# Side-chain recognition between a minibinder and a flavin reductase-like protein

The target is a flavin reductase like domain-containing protein from the Terrabacteria group, possibly represented here by a single domain.

Target sequence: MKLHPVDPKELTPGLLQAFGTKNALLTAGDWEHCNTMTIGWCQAGRLWNLPVCTVYVRPERYTYQFMEDQDYFTVSVLPEGEKKTMALCGSRSGRDMDKIKECGLTVRYGAGGAPFFEEAEAVLVCRKLYVQDMAPECVVAGQEKILPYYGEKGGWHRIYTGEIAEAYSAD

Starting minibinder, 63 residues: GEQILTVDELVEFMDEQDVMVDDTDNDDTDLLAPISEDPDGPMYLVESFEDEDGEIRFLVRRL

Folding the sequences together gives this model.
């Protein structure tokens, strides 16, 4: 299947649902240095009357420094059945860049030089607009479901919301 | 307890448990969480490492 551009303001319900319910690769960086990580949490929709995408990164993740340093990030949803790719992309340091090639991924570049993957079935290229740390005191209910994600597994996520500058879908 | 898996065994484990790799990066700490509609489904902590032969392995522990 081949990625083709779609209008970020007119994402279909199915495409929006893919970013809300499927694992994806969060990628930030440029042609010289980039990193990708597996994410399970992503929301795409509207905020400030813009098409936006929100992702969450713990401060302990290597990708965190790329998210802080770069103006853009991308979210690539891979086809079902790519569990091995997802496990490998999340399992080792990408400091050497060989990780992406070992996973069989082919990098393309979108707005701002932001890297994403040809093998995806859906891609959002996002310009970072807003950053905020999740705070424990902001949890108003559901602590029994929320708090287990924090502590041993790592720190509270930083929230990144970006404007969707480009979107792609596979045929 | 804990178990140590190869990548192929991890994929089989994820299929058997109906879970996906979640919130993972190049660091040592990963989370396998259910993709399903069951909010009380199993959660696992997964850490990757190289064994003494240089092969990547995954330490998996249920939370």
């Amino acid at each position: 299947m081949k990625l083709h551009p779609v209008d970020p303001k007119e994402l279909t319900p199915g495409l929006l649902q893919a970013f809300g319910t499927k694992n994806a690769l969060l990628t930030a960086g440029d042609w010289e240095h980039c990193n990708t990580m597996t994410i399970g949490w992503c929301q795409a929709g509207r905020l400030w009357n813009l098409p936006v995408c929100t992702v969450y990164v713990r401060p302990e993740r290597y990708t965190y420094q790329f998210m802080e340093d770069q103006d853009y990030f991308t979210v690539s949803v891979l086809p079902e059945g790519e569990k091995k790719t997802m496990a490998l992309c999340g399992s080792r340091s990408g400091r050497d860049m060989d990780k992406i090639k070992e996973c069989g991924l082919t990098v393309r570049y979108g707005a701002g030089g932001a890297p994403f993957f040809e093998e995806a079935e859906a891609v959002l290229v996002c310009r970072k607009l807003y950053v905020q740390d999740m705070a424990p005191e902001c949890v108003v209910a559901g602590q029994e479901k929320i708090l287990p994600y924090y502590g041993e597994k790592g720190g509270w996520h930083r929230i990144y919301t970006g404007e969707i500058a480009e979107a792609y879908s596979a045929d | 307890g804990e178990q140590i898996l190869t990548v192929d065994e991890l994929v089989e484990f994820m299929d058997e448990q109906d879970v996906m790799v979640d919130d993972t990066d190049n660091d040592d700490t990963d989370l396998l969480a259910p993709i399903s509609e069951d909010p009380d489904g199993p959660m696992y902590l997964v850490e990757s490492f190289e064994d003494e032969d240089g092969e990547i392995r995954f330490l998996v522990r249920r939370l």

The site on the target includes the aromatic residues W41 and Y149, the basic pair R58 and R61, and a helix and loop running from K83 to M97. All structures and changes in binding described here are computed, and none is confirmed by measurement.

Each round makes replacements in the template, the best binder so far.

## Round 1: D30L

D30 lies in the binder's third strand. The starting design has no reliable placement on the target, so its contacts are unknown. The prediction for D30L is a large improvement, and this variant becomes the template.

L30 rests against target G90 and S91. Leucine probably suits this patch because it can cover exposed backbone without the cost of burying a charge.

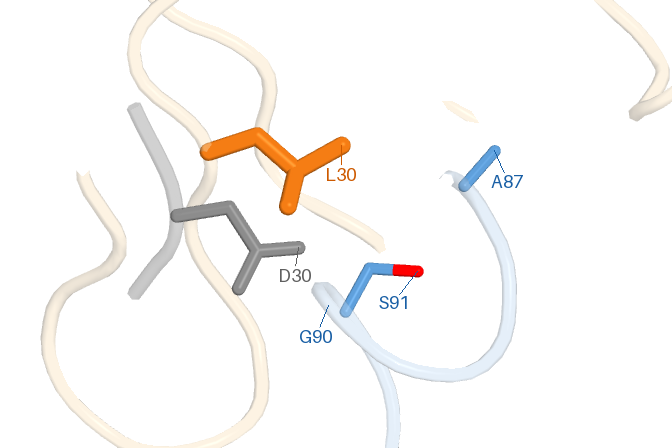
D30L near target A87, G90 and S91, with the old side chain gray, the new one orange and target residues blue. Throughout, dashed lines are the polar contacts of just the one model drawn; the discussion ignores those that don't recur across predictions.

## Round 2: D25K

In the second strand, D25 touches target R58 and K153, hydrogen-bonds to the G154 backbone and lies near the similarly charged E60. With D25K, the binder is predicted to bind more readily, and the replacement is kept.

K25 still touches target R58, although both are positive, and binder T24 stops packing against target R61. Relief of the repulsion from E60 may outweigh these costs.

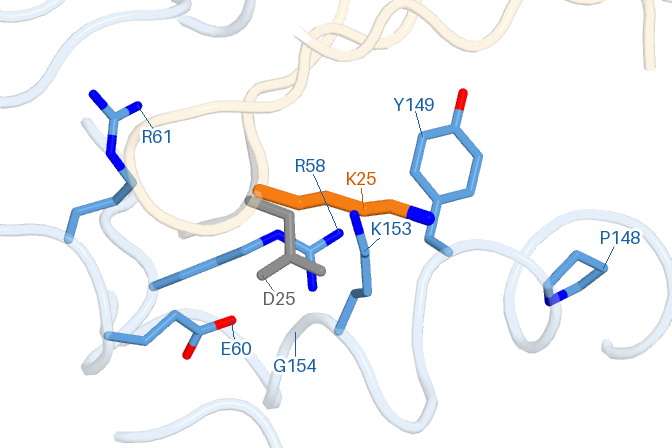
D25K among target R58, E60, R61, K153 and G154.

## Round 3: M43F

The binder's loop residue M43 only grazes target K145 and Y149. Relative to the template, M43F is predicted to bind worse and is dropped.

F43 makes no lasting contact. A rigid ring may fit less easily than flexible methionine, but such faint contacts explain little.

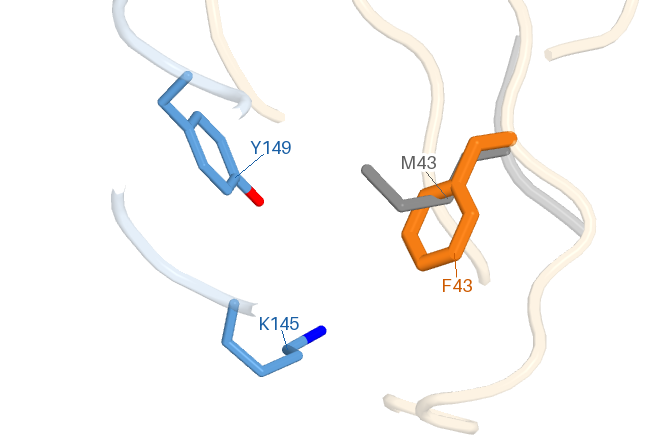
M43F with target K145 and Y149.

## Round 4: T24F+K25I

In the second strand, T24 hydrogen-bonds to target R61, makes a backbone bond to R58 and touches G90, while K25 lies against R58. Edited by T24F+K25I, the binder is expected to bind far less strongly. The template stands.

F24 keeps the backbone bond and meets target T38, R61 and G90, while I25 meets K153. The hydrogen bond to R61 disappears, and binder D23, D27 and L30 lose some packing, though D28 reaches target R92. The pair may unseat the surrounding interface.

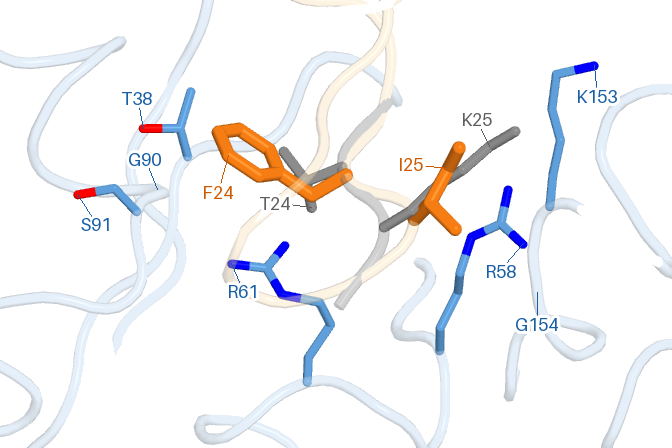
T24F+K25I with target T38, R58, R61, G90 and K153.

## Round 5: M20E+V21S

Earlier in that strand, M20 covers target T21, K22 and N23, while V21 touches T38 and makes a backbone hydrogen bond to N23. The computed effect of M20E+V21S is a large impairment, and neither is kept.

The binder no longer docks reliably. Loss of nonpolar packing is a plausible cause, though the two replacements cannot be separated.

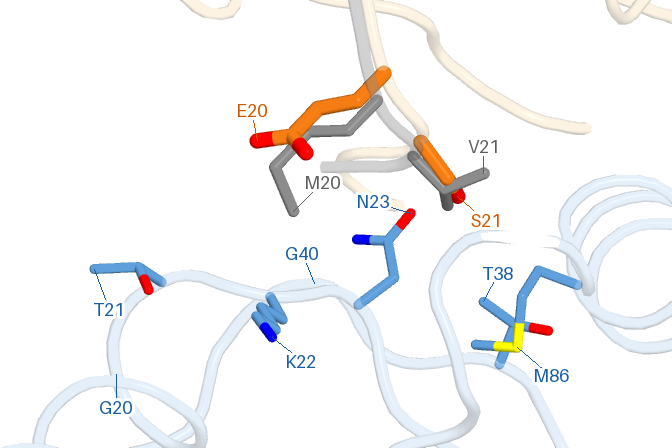
M20E+V21S beside target T21, K22, N23 and T38.

## Round 6: V7Q

V7, in the binder's first helix, nestles against target K84 and L88. Carrying V7Q, the binder is predicted to bind less readily, so valine stays.

Q7 touches K84 and hydrogen-bonds to its backbone but leaves L88. That bond, and renewed packing of binder T24 against target R61, apparently fail to repay the lost hydrophobic contact.

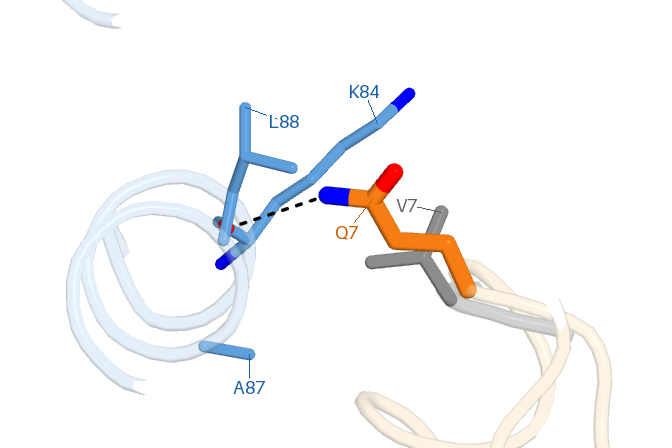
V7Q with target K84, A87 and L88.

## Round 7: V11H+D27L

Helical V11 contacts target K83 and K84. The binder's loop residue D27 forms a salt bridge with target R61 and hydrogen bonds with S93 and the backbones of Y62 and R92. Against the template, V11H+D27L is predicted to bind far worse and is discarded.

Neither new residue holds a contact, and the binder shifts, loosening its T24 and K25. Either the polar histidine or the lost carboxylate could be responsible.

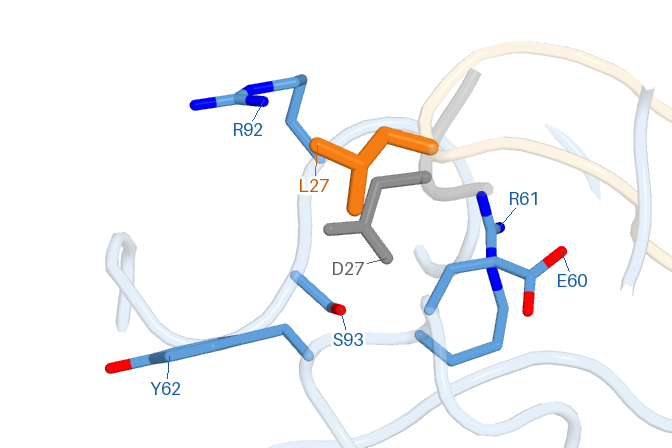
D27L with target R61, Y62, R92 and S93.

## Round 8: L10N+D28R

Helical L10 just brushes target A87, as loop residue D28 does target S91. If the binder receives L10N+D28R, it is expected to bind much less strongly. The template is unchanged.

No dependable placement emerges, which the faint original contacts do not explain. Asparagine might destabilize the helix, or arginine might be repelled by the target's basic residues.

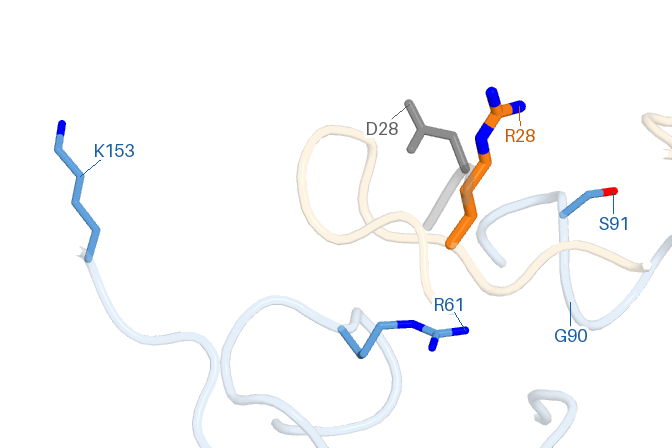
D28R with target R61, G90, S91 and K153.

## Round 9: D27A+L31I

D27 holds its polar network around target R61 and S93, while third-strand L31 leans on target Y149. For D27A+L31I, the prediction is a large impairment, and both are set aside.

I31 still meets Y149. A27 retains the backbone bond to target R92 and touches S93, but loses the salt bridge and other hydrogen bonds. That loss probably matters, although L31I may contribute. A new backbone bond from binder P39 to target K145 does not compensate.

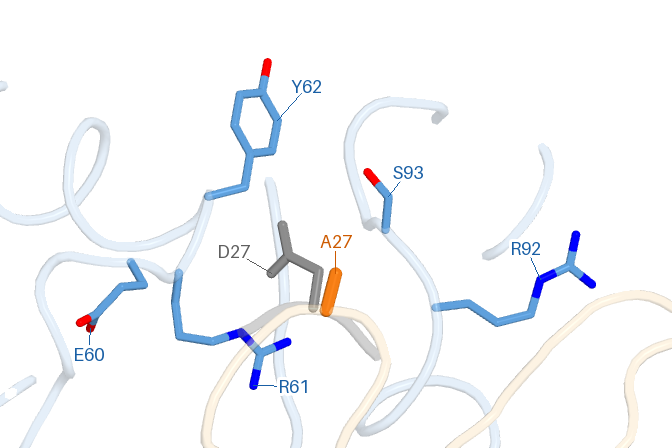
D27A with target R61, Y62, R92 and S93.

## Round 10: D22V

Second-strand D22 lies against target W41 and Y149 and hydrogen-bonds to both. With D22V, the binder is modelled as binding far less readily, so aspartate remains.

V22 only skims target G40 and W41. Its side chain cannot accept hydrogen bonds, which the polar groups on the two aromatic rings appear to favor.

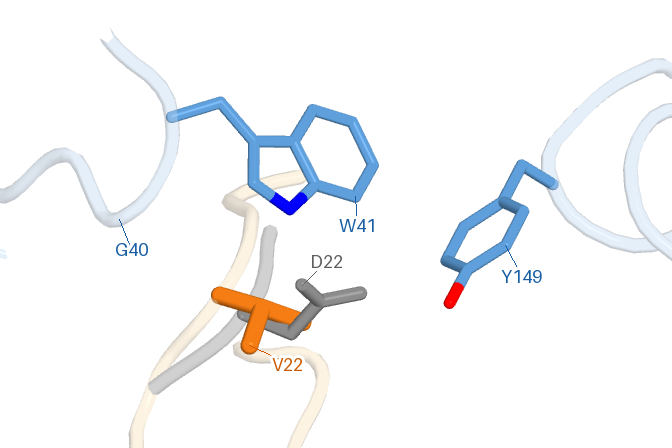
D22V beside target G40, W41 and Y149.

## Round 11: T29V

T29, in the third strand, has marginal contact with target G90. Compared with the template, T29V is predicted to bind worse and is not retained.

V29 has no persistent partner on the target. The two side chains are similar in shape, suggesting a role for the hydroxyl, but the contacts do not reveal one.

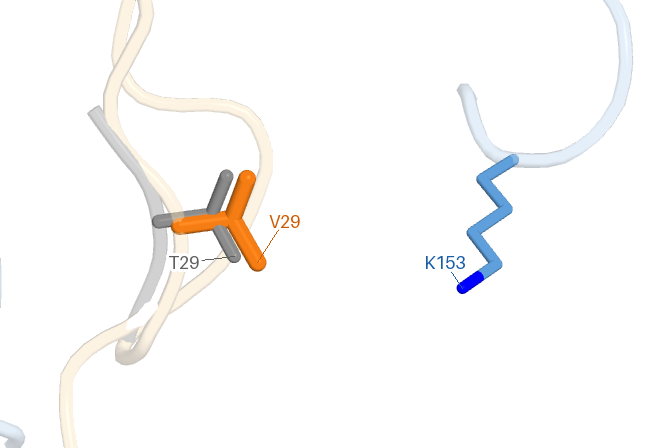
T29V with target K153.

## Round 12: D27T+E50A

D27 forms a salt bridge with target R61, and fourth-strand E50 forms one with target R92. Edited by D27T+E50A, the binder is expected to bind less strongly. Both acids stay.

T27 merely touches target S93, and A50 has no steady contact. Losing charge pairing with both arginines is the likely cost, in unknown proportions.

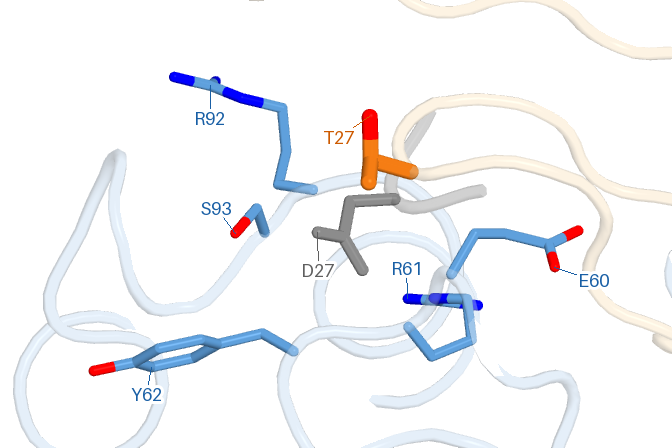
D27T with target R61, Y62, R92 and S93.

## Round 13: D22W+L31I

D22 bonds to target W41 and Y149, and binder L31 also touches Y149. The computed result of D22W+L31I is a large impairment, leaving the template as it is.

The binder finds no reliable position. Tryptophan probably crowds the site while removing the carboxylate, consistent with round 10, though L31I is not tested alone.

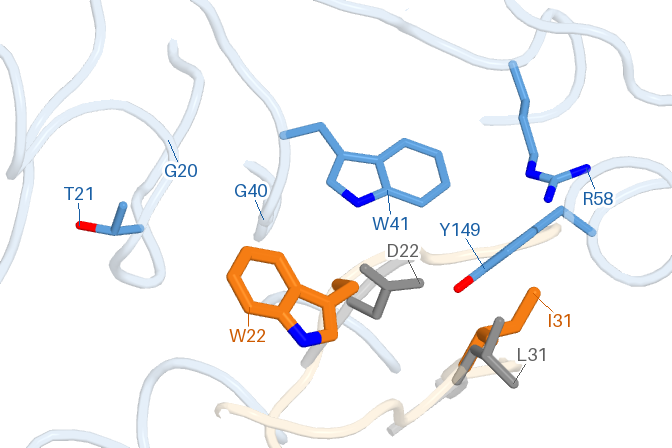
D22W+L31I with target G40, W41, R58 and Y149.

## Round 14: N26Y

N26, in the second strand, lightly touches target E60 and R61. Bearing N26Y, the binder is predicted to bind less readily, and asparagine is retained.

Y26 settles against E60. The added contact brings no predicted benefit, and the reason for the decline is unclear.

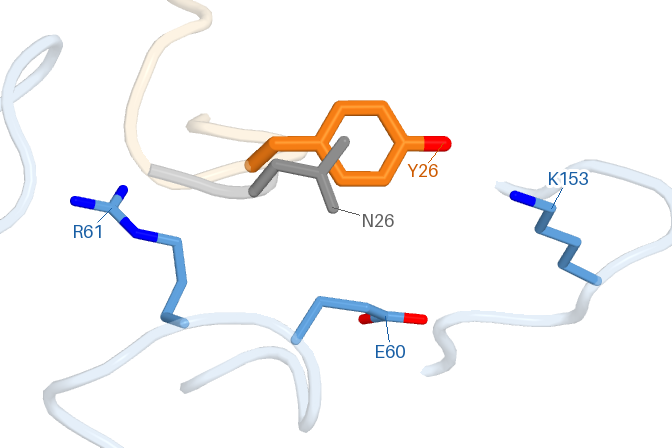
N26Y near target E60, R61 and K153.

## Round 15: D28Y+E37M

Both positions lie in binder loops, where D28 grazes target S91 and E37 grazes target G20. Relative to the template, D28Y+E37M is predicted to bind better, and both are carried forward.

Y28 lies against target R92 and S93 and hydrogen-bonds to D96, while M37 remains peripheral. Binder S48 gains contacts with target S91 and R92, although T24 loses its backbone bond to target R58. The contacts point toward tyrosine, but this round cannot assign the credit.

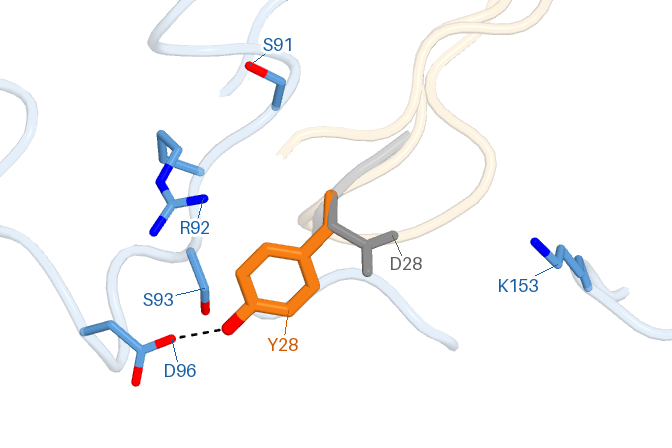
D28Y with target S91, R92, S93 and D96.

## Round 16: S48I

Fourth-strand S48 touches target S91 and hydrogen-bonds to its backbone and to R92. If edited by S48I, the binder is expected to bind far less strongly, so serine stays.

I48 still touches S91 but makes neither bond, and binder Y28 loses target R92, while P39 gains a backbone bond to target K145. A small hydroxyl seems to suit this polar loop better than a branched hydrocarbon.

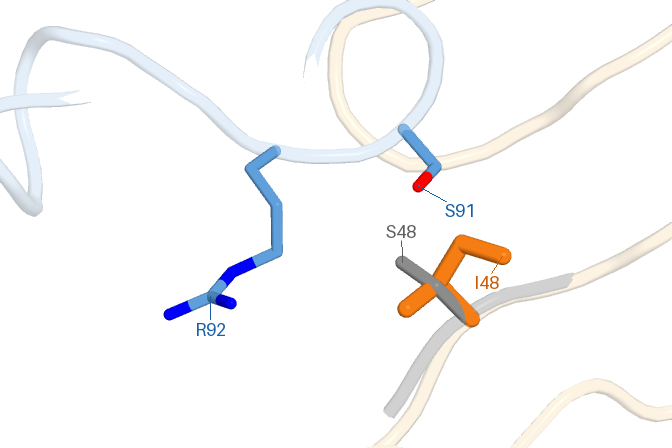
S48I beside target S91 and R92.

## Round 17: D23I

Second-strand D23 contacts target W41 and Y149, forms a salt bridge with R58 and hydrogen-bonds to H157. The prediction for D23I is a large impairment, and it is rejected.

I23 preserves the aromatic packing but neither polar interaction, and binder Y28 and S48 lose contacts with target R92. Packing alone appears insufficient here.

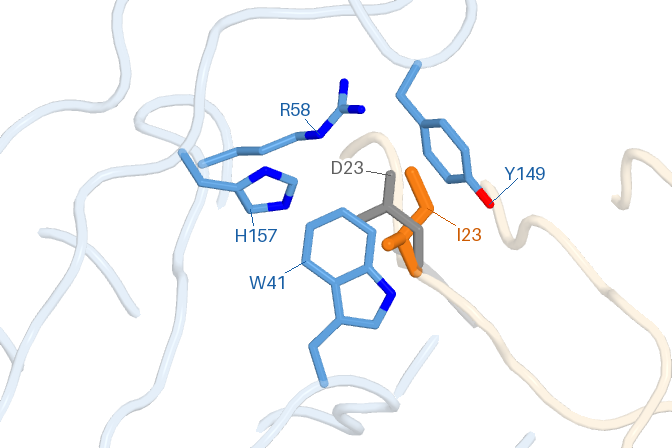
D23I among target W41, R58, Y149 and H157.

## Round 18: Y28N

The binder's Y28 spans target R92 and S93 to bond with D96. With Y28N, the binder is predicted to bind less readily, and tyrosine remains.

N28 only brushes target S91. Binder D27 loses packing against target R61 and S48 its bond to R92, though I56 gains target L88. This single replacement supports a contribution from tyrosine, probably through its reach and broad ring.

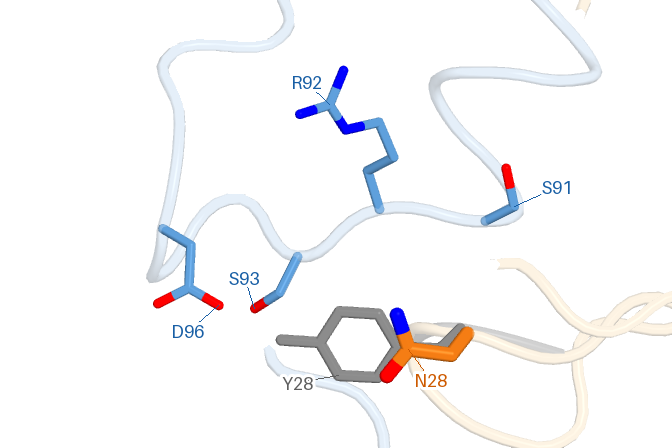
Y28N with target S91, R92, S93 and D96.

## What the target wants from a binder

The best design comes from round 15 and carries D25K+D28Y+D30L+E37M. It is predicted to bind far better than the start, with a confidently modelled interface.

Final sequence: GEQILTVDELVEFMDEQDVMVDDTKNDYTLLLAPISMDPDGPMYLVESFEDEDGEIRFLVRRL

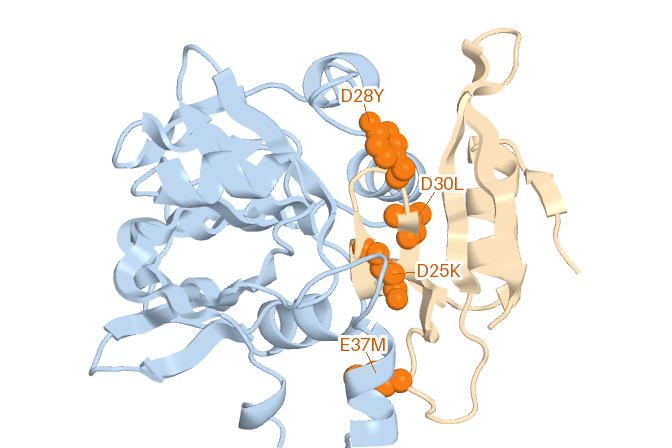
The final complex, with the target pale blue, the binder pale orange and side chains that differ from the start as orange spheres.

The predictions favor aspartate at binder position 22 for target W41 and Y149, at 23 for target R58 and H157, and probably at 27, which in the final design pairs with target R61 and R95. Along the target's G90–D96 stretch, they favor leucine at binder position 30, tyrosine at 28 and a small hydroxyl at 48. Lysine is preferred to aspartate at 25.

Nonpolar packing surrounds these polar contacts, most clearly from binder V7 against target L88. The evidence for binder V11, M20 and V21, as for polar T24 and E50, comes only from paired replacements.

The predictions disfavor trading hydrogen-bonded side chains for hydrophobic ones, making the nonpolar contacts polar, and adding aromatic bulk at binder positions 26 or 43.